Biochemist: What are we starting from, and how does it sit on the target?

The target, antitoxin HipB from Pseudomonadota: MSTIVRIPFQIGAAIRRQRKLKGLTQAQLGQKTGLRQATISQLEKGEGGAQLKTLTDVLSALNLELVIQERTTSPVSFEDIF

The starting minibinder: QILREVTLFRADANGNFDISKPTTAEIEFDDDPDYGYARAEKTGYELTYAFDEARDLTVLYDQNGDPVAGFDPEQLQ

Predicted starting complex, target first:
């Protein structure tokens, strides 16, 4: 999957999608990362100001990585999307 | 994700939704009705959505996090 994430809500939603695709519960992902289920839940909602280590550990457990690249998407209108 | 045909209301510059000009679109949604990622079928554009309690609508946000459309959350039942 190649998804642009620019805010914590988007990052959280992407993590939730990938966790579900791999058939994991929040508790199971917590077990793989040494985190509590509640921490996973907050991360997936974009809440709680997660530490970078927490984010990268969760991404690694899901076989994901961060790519830092220049922002290139132009503003779009309703008509350009739908 | 699950492909749905939804009736959308356009967001204006103030974040309000114009219910007088509905537009039908095909959108793939994550399986959570309250929030997630969506993809517009026509263009492949990825969005996020979240239920807005104050408006009783689910809002679609563009990749910058700005509202672009809203729809009746019952369409994701």

Structural biologist: This 77-residue binder, built of strands and loops, has no reliable placement on HipB. Every structure here is modelled, and every verdict on binding is a prediction drawn from a model of the interface, not a measurement. Each round alters the best design so far, the template.

Biochemist: The first round makes L8N+R10M+E46R+L60Y in the binder, all on strands. What happens?

Structural biologist: Without a dependable pose, the old residues have no assignable contacts. The variant ranks worse and is also unplaced, so the structure offers no explanation.

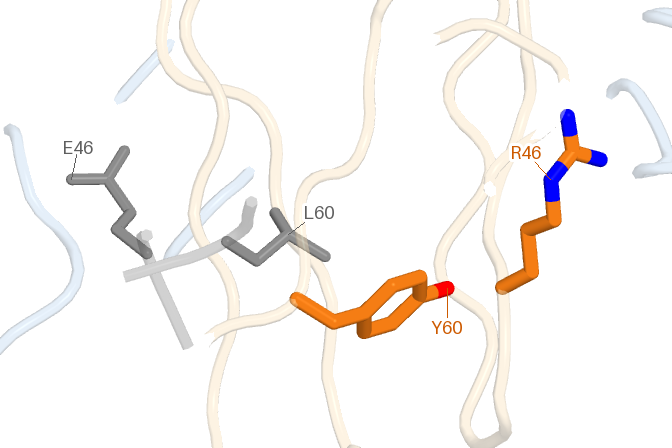
E46R and L60Y with the old binder overlaid on the new pose, old side chains gray and new ones orange; target residues, blue in close-ups, are too distant to appear. Throughout, dashed lines are the polar contacts of just the one model drawn; the description keeps to bonds found in a majority of the models.

Biochemist: What about Y37P, in strand 3?

Structural biologist: Y37 has no known partner. Predicted affinity is lower, and the pose stays uncertain. Proline lacks a backbone NH and may disturb the strand.

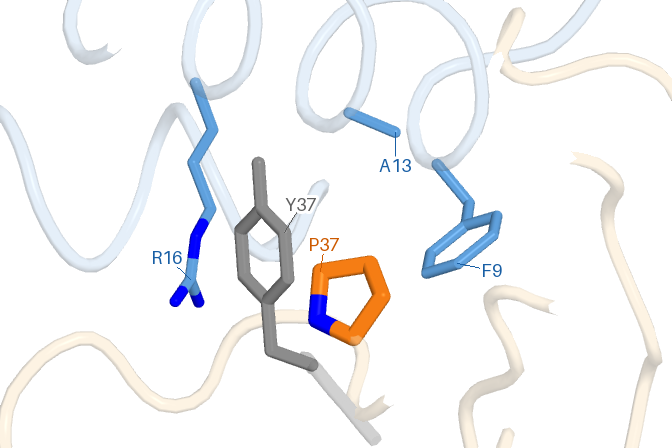
Y37P near target F9, A13 and R16, with the old binder overlaid on the new pose.

Biochemist: And E46D, in strand 4?

Structural biologist: This shortens an acid whose contacts are unknown. The ranking is about the same, with still no settled pose, and the template stays.

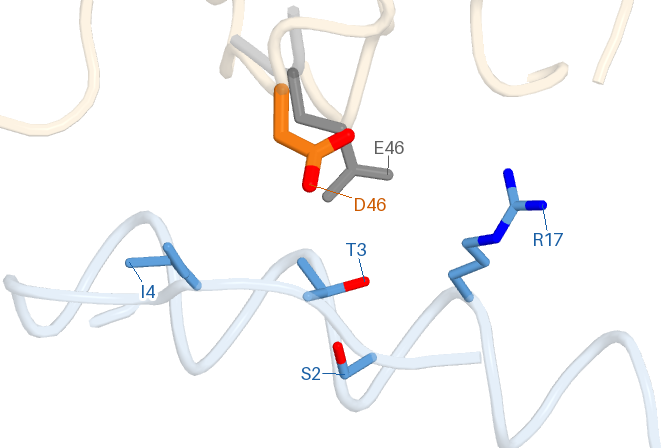
E46D with target S2, T3, I4 and R17.

Biochemist: Next is Q1H+D32S+Y37V+E46V.

Structural biologist: These two loop and two strand residues have no established contacts either. The variant ranks worse, remains unplaced, and singles out no cause.

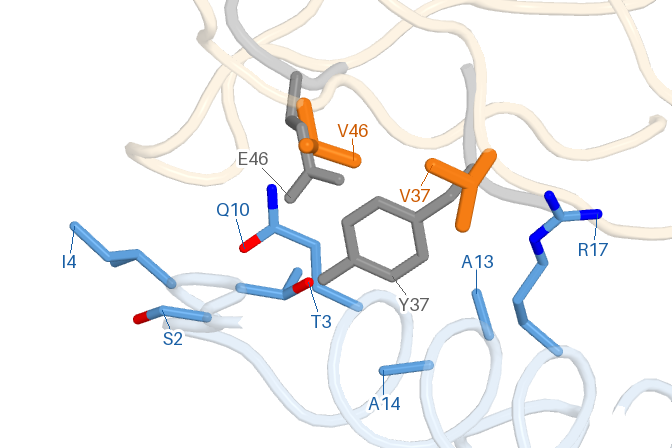
Y37V and E46V with target residues including T3, Q10, A13 and R17.

Biochemist: How does I27L+D34R+Y35T+Y45R fare?

Structural biologist: Again the old partners are unknown. Predicted affinity is essentially unchanged despite the added positive charge, and no convincing pose emerges. We keep the starting design.

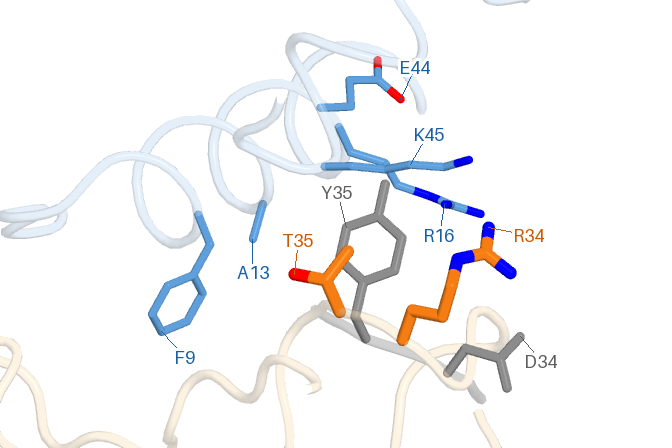
Y35T and D34R with target F9, A13, R16, E44 and K45.

Biochemist: And L8Q+D30K+Y35L+Y37F?

Structural biologist: It alters three strand residues and reverses a loop charge, all without known contacts. It ranks worse, and its uncertain placement cannot say why.

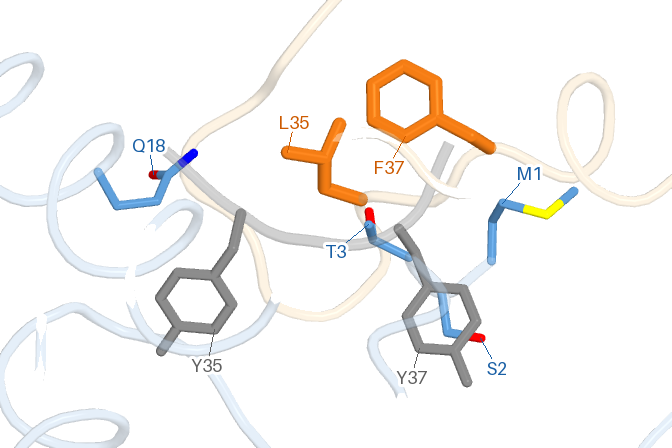
Y35L and Y37F near target M1, S2, T3 and Q18, with the old binder overlaid on the new pose.

Biochemist: What does E46Y do alone?

Structural biologist: The unplaced glutamate becomes aromatic. Predicted affinity is lower, with the pose unresolved. Since aspartate is tolerated, this position may prefer an acid or less bulk.

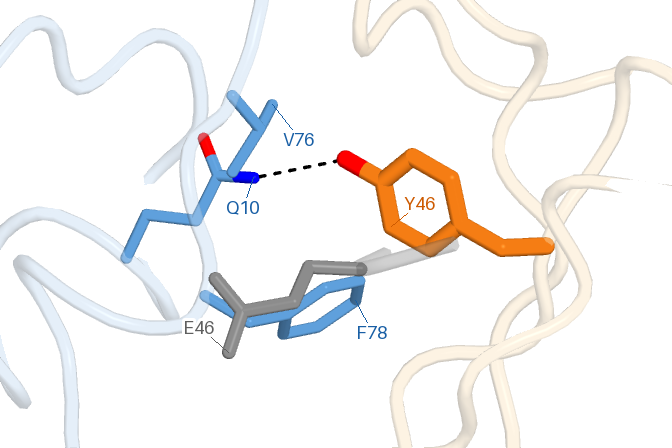
E46Y near target Q10, V76 and F78, with the old binder overlaid on the new pose.

Biochemist: Then D31V+Y45F+L47A+A69K?

Structural biologist: None of the four has a defined partner. The combination ranks worse and finds no trustworthy pose, leaving the cause open.

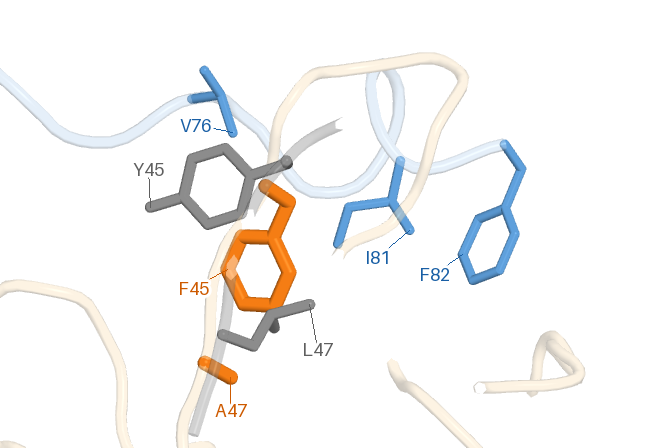
Y45F and L47A with target V76, I81 and F82.

Biochemist: What about Y45V?

Structural biologist: Y45, on strand 4, has no assignable contacts. The variant ranks better and becomes the template. There is now a credible pose, with V45 against target P75 and I81. A small branched side chain suits a strand and probably fits this nonpolar patch more easily than a ring.

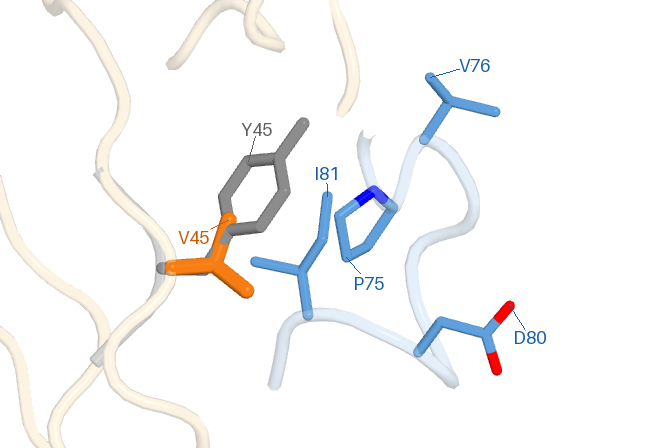
Y45V with target P75, V76, D80 and I81.

Biochemist: On that template, what of D30Q+D34E+Y37F+G70A?

Structural biologist: Binder D30 forms a salt bridge with target R17. Y37 touches target T3, Q10, A13 and A14 and hydrogen-bonds to the backbone of I4 and Q10. D34 and G70 make no lasting contact.

Predicted affinity is higher, and all four carry forward. Q30 hydrogen-bonds to R17, while F37 lies against T3, A13, A14 and R17; E34 and A70 have no consistent partner. Binder D31 loses its salt bridge to target K20, and binder T48 leaves Q10. Phenylalanine may suit the alanine-rich helix face, but no substitution can be credited separately.

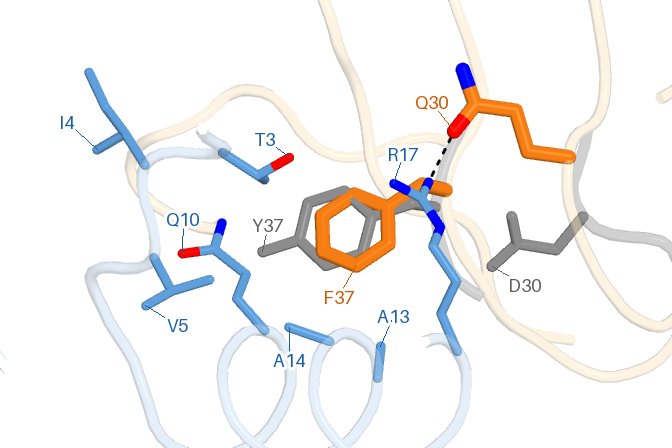
Y37F and D30Q with target residues including T3, A13, A14 and R17.

Biochemist: And Q63I, in a loop?

Structural biologist: Binder Q63 touches target S74, and its backbone hydrogen-bonds to target Q10. The substitution ranks better and joins the template. I63 keeps both interactions and adds target I4 and R6. The likely gain is nonpolar packing against isoleucine and the arginine's aliphatic stem, at no cost to the backbone bond.

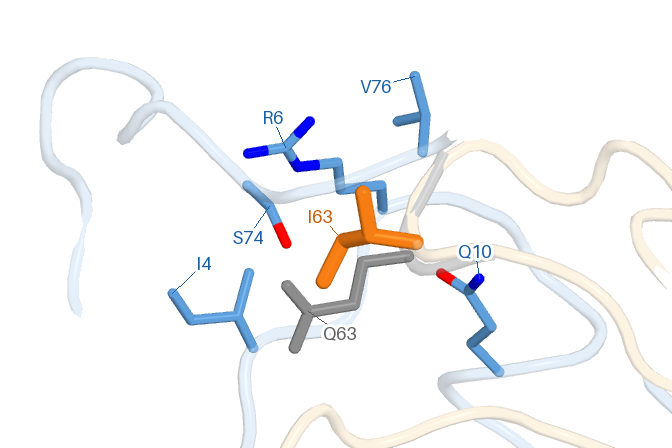
Q63I with target I4, R6, Q10, S74 and V76.

Biochemist: What happens with I27L?

Structural biologist: I27, on strand 2, rests against target F82. With leucine, predicted affinity is lower, so isoleucine stays. L27 meets target I81 instead. Binder L8 and A40 lose F82, and binder T43 loses its hydrogen bond to the I81 backbone. Binder L8 and A25 pick up I81, and T23 picks up F82. The different branching seems to reseat the target's tail less favorably.

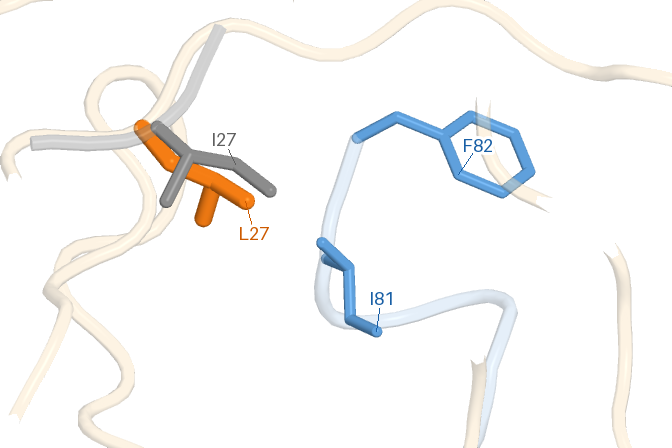
I27L with target I81 and F82.

Biochemist: And Y35P?

Structural biologist: Y35, on strand 3, contacts target F9, A13, R16, E44 and K45, and hydrogen-bonds to the E44 backbone. The variant ranks far worse and is dropped. P35 retains only F9 and A13. Binder E46 also loses a salt bridge to target R17, although Q30 gains a hydrogen bond there. Proline probably cannot span the site as tyrosine does, and may distort the strand.

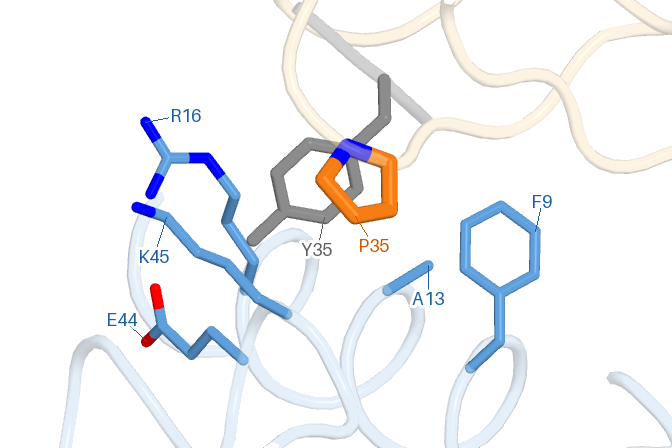
Y35P with target F9, A13, R16, E44 and K45.

Biochemist: Next comes L8F+K42L+T43Q+L47A.

Structural biologist: All four hold the target's tail. Binder L8 touches F78 and F82, K42 touches F82, and L47 touches I81 and F82. T43 lies against I81 and hydrogen-bonds to its backbone. Predicted affinity is far lower, and the pose is no longer reliable. Reshaping so much of one pocket plausibly spoils the fit, though the effects cannot be separated.

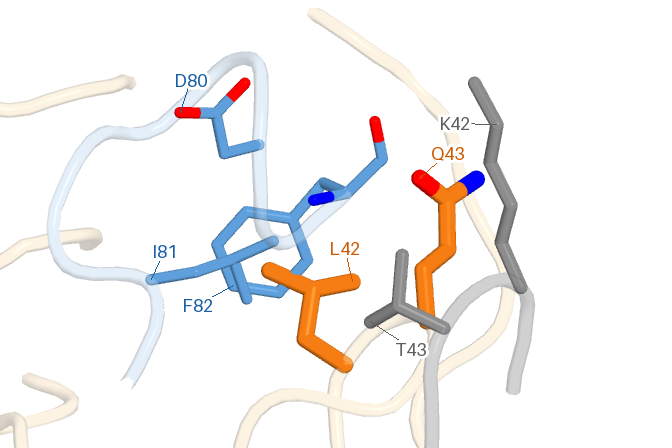
K42L and T43Q near target D80, I81 and F82, with the variant overlaid on the earlier pose.

Biochemist: What about I2R+E34R+V45Y+F51L?

Structural biologist: Of these, only V45 has persistent contacts, with target P75 and I81. The set ranks far worse, and the template stands. Y45 keeps only I81, R34 sits near the like-charged target R16, and R2 and L51 have no regular partner. Binder D32 loses a salt bridge to target K20, and Y35 loses target K45. Repulsion and the returning ring may both contribute.

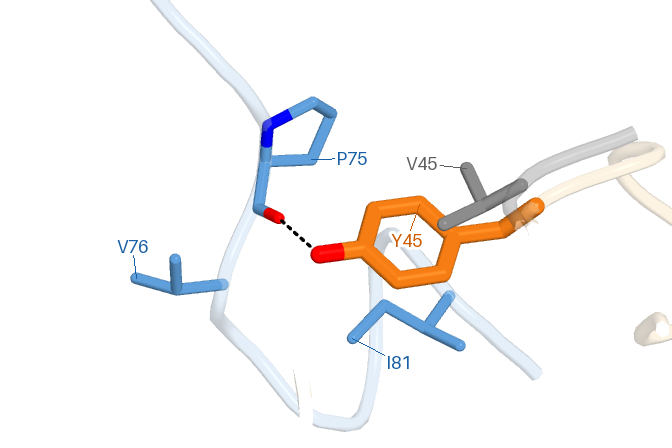
V45Y with target P75, V76 and I81.

Biochemist: And Q1D, at the binder's N-terminus?

Structural biologist: Q1 has no stable contact with HipB. Predicted affinity is higher with aspartate, which enters the template. D1 forms a salt bridge with target R17, so the gain probably comes from pairing a previously idle position with an opposite charge.

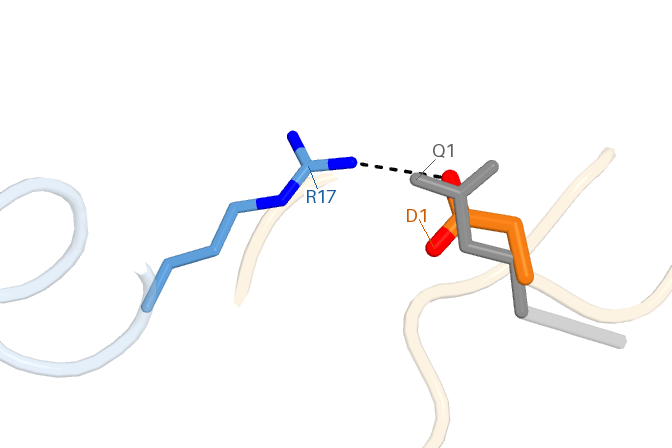
Q1D with target R17.

Biochemist: How does L8R+I27R+Q30N+K42R do?

Structural biologist: Binder L8 contacts target F78 and F82, I27 and K42 contact F82, and Q30 leans on target R17. The variant ranks far worse and loses any dependable placement. Putting charges in place of hydrophobic residues around the phenylalanines is a likely cause, but is not isolated.

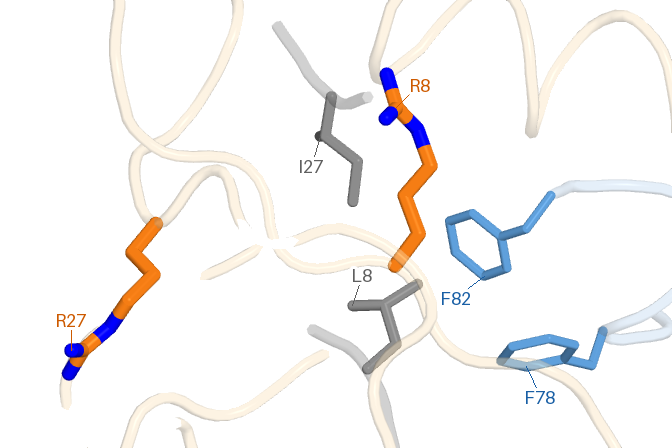
L8R and I27R near target F78 and F82, with the variant overlaid on the earlier pose.

Biochemist: Which design is best overall?

Structural biologist: The one carrying Q1D+D30Q+D34E+Y37F+Y45V+Q63I+G70A. It ranks far better than the start, and its interface is confidently predicted.

Its sequence: DILREVTLFRADANGNFDISKPTTAEIEFQDDPEYGFARAEKTGVELTYAFDEARDLTVLYDINGDPVAAFDPEQLQ

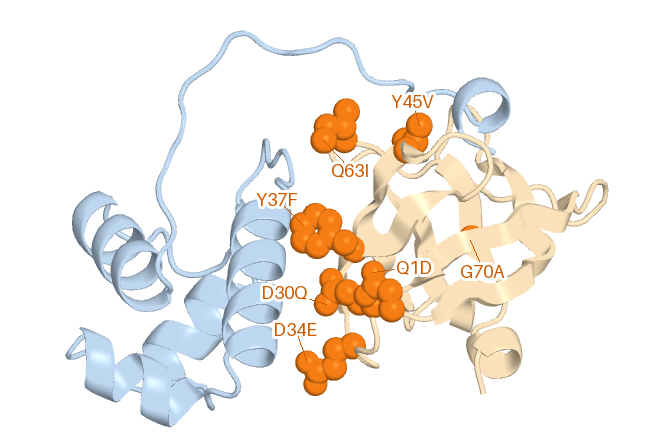
The final complex, with the target pale blue, the binder pale orange and side chains that differ from the start as orange spheres.

Biochemist: So what does HipB want from a binder?

Structural biologist: The predictions favor a close-fitting, mostly nonpolar cradle for target F78, I81 and F82. Binder L8, I27, A40, L47, V68 and A69 line it, T43 hydrogen-bonds to the I81 backbone, and a compact valine at 45 meets P75 and I81.

Along the target helix bearing F9, A13 and A14, they favor aromatic residues: tyrosine at binder 35, which also reaches the target's E44 backbone, and phenylalanine at 37. Isoleucine at binder 63 covers target I4 and R6 while its backbone bonds to Q10.

Complementary charges complete the modelled interface. Binder D1 pairs with target R17, D32 with R16 and K20, E34 with R16, and binder R10 with target E79.

The predictions argue against proline in strand 3, leucine at binder 27 and tyrosine at 45. Less certainly, since the evidence comes from combined substitutions, they disfavor positive charge facing target R16, and new charges or wholesale reshaping in the cradle.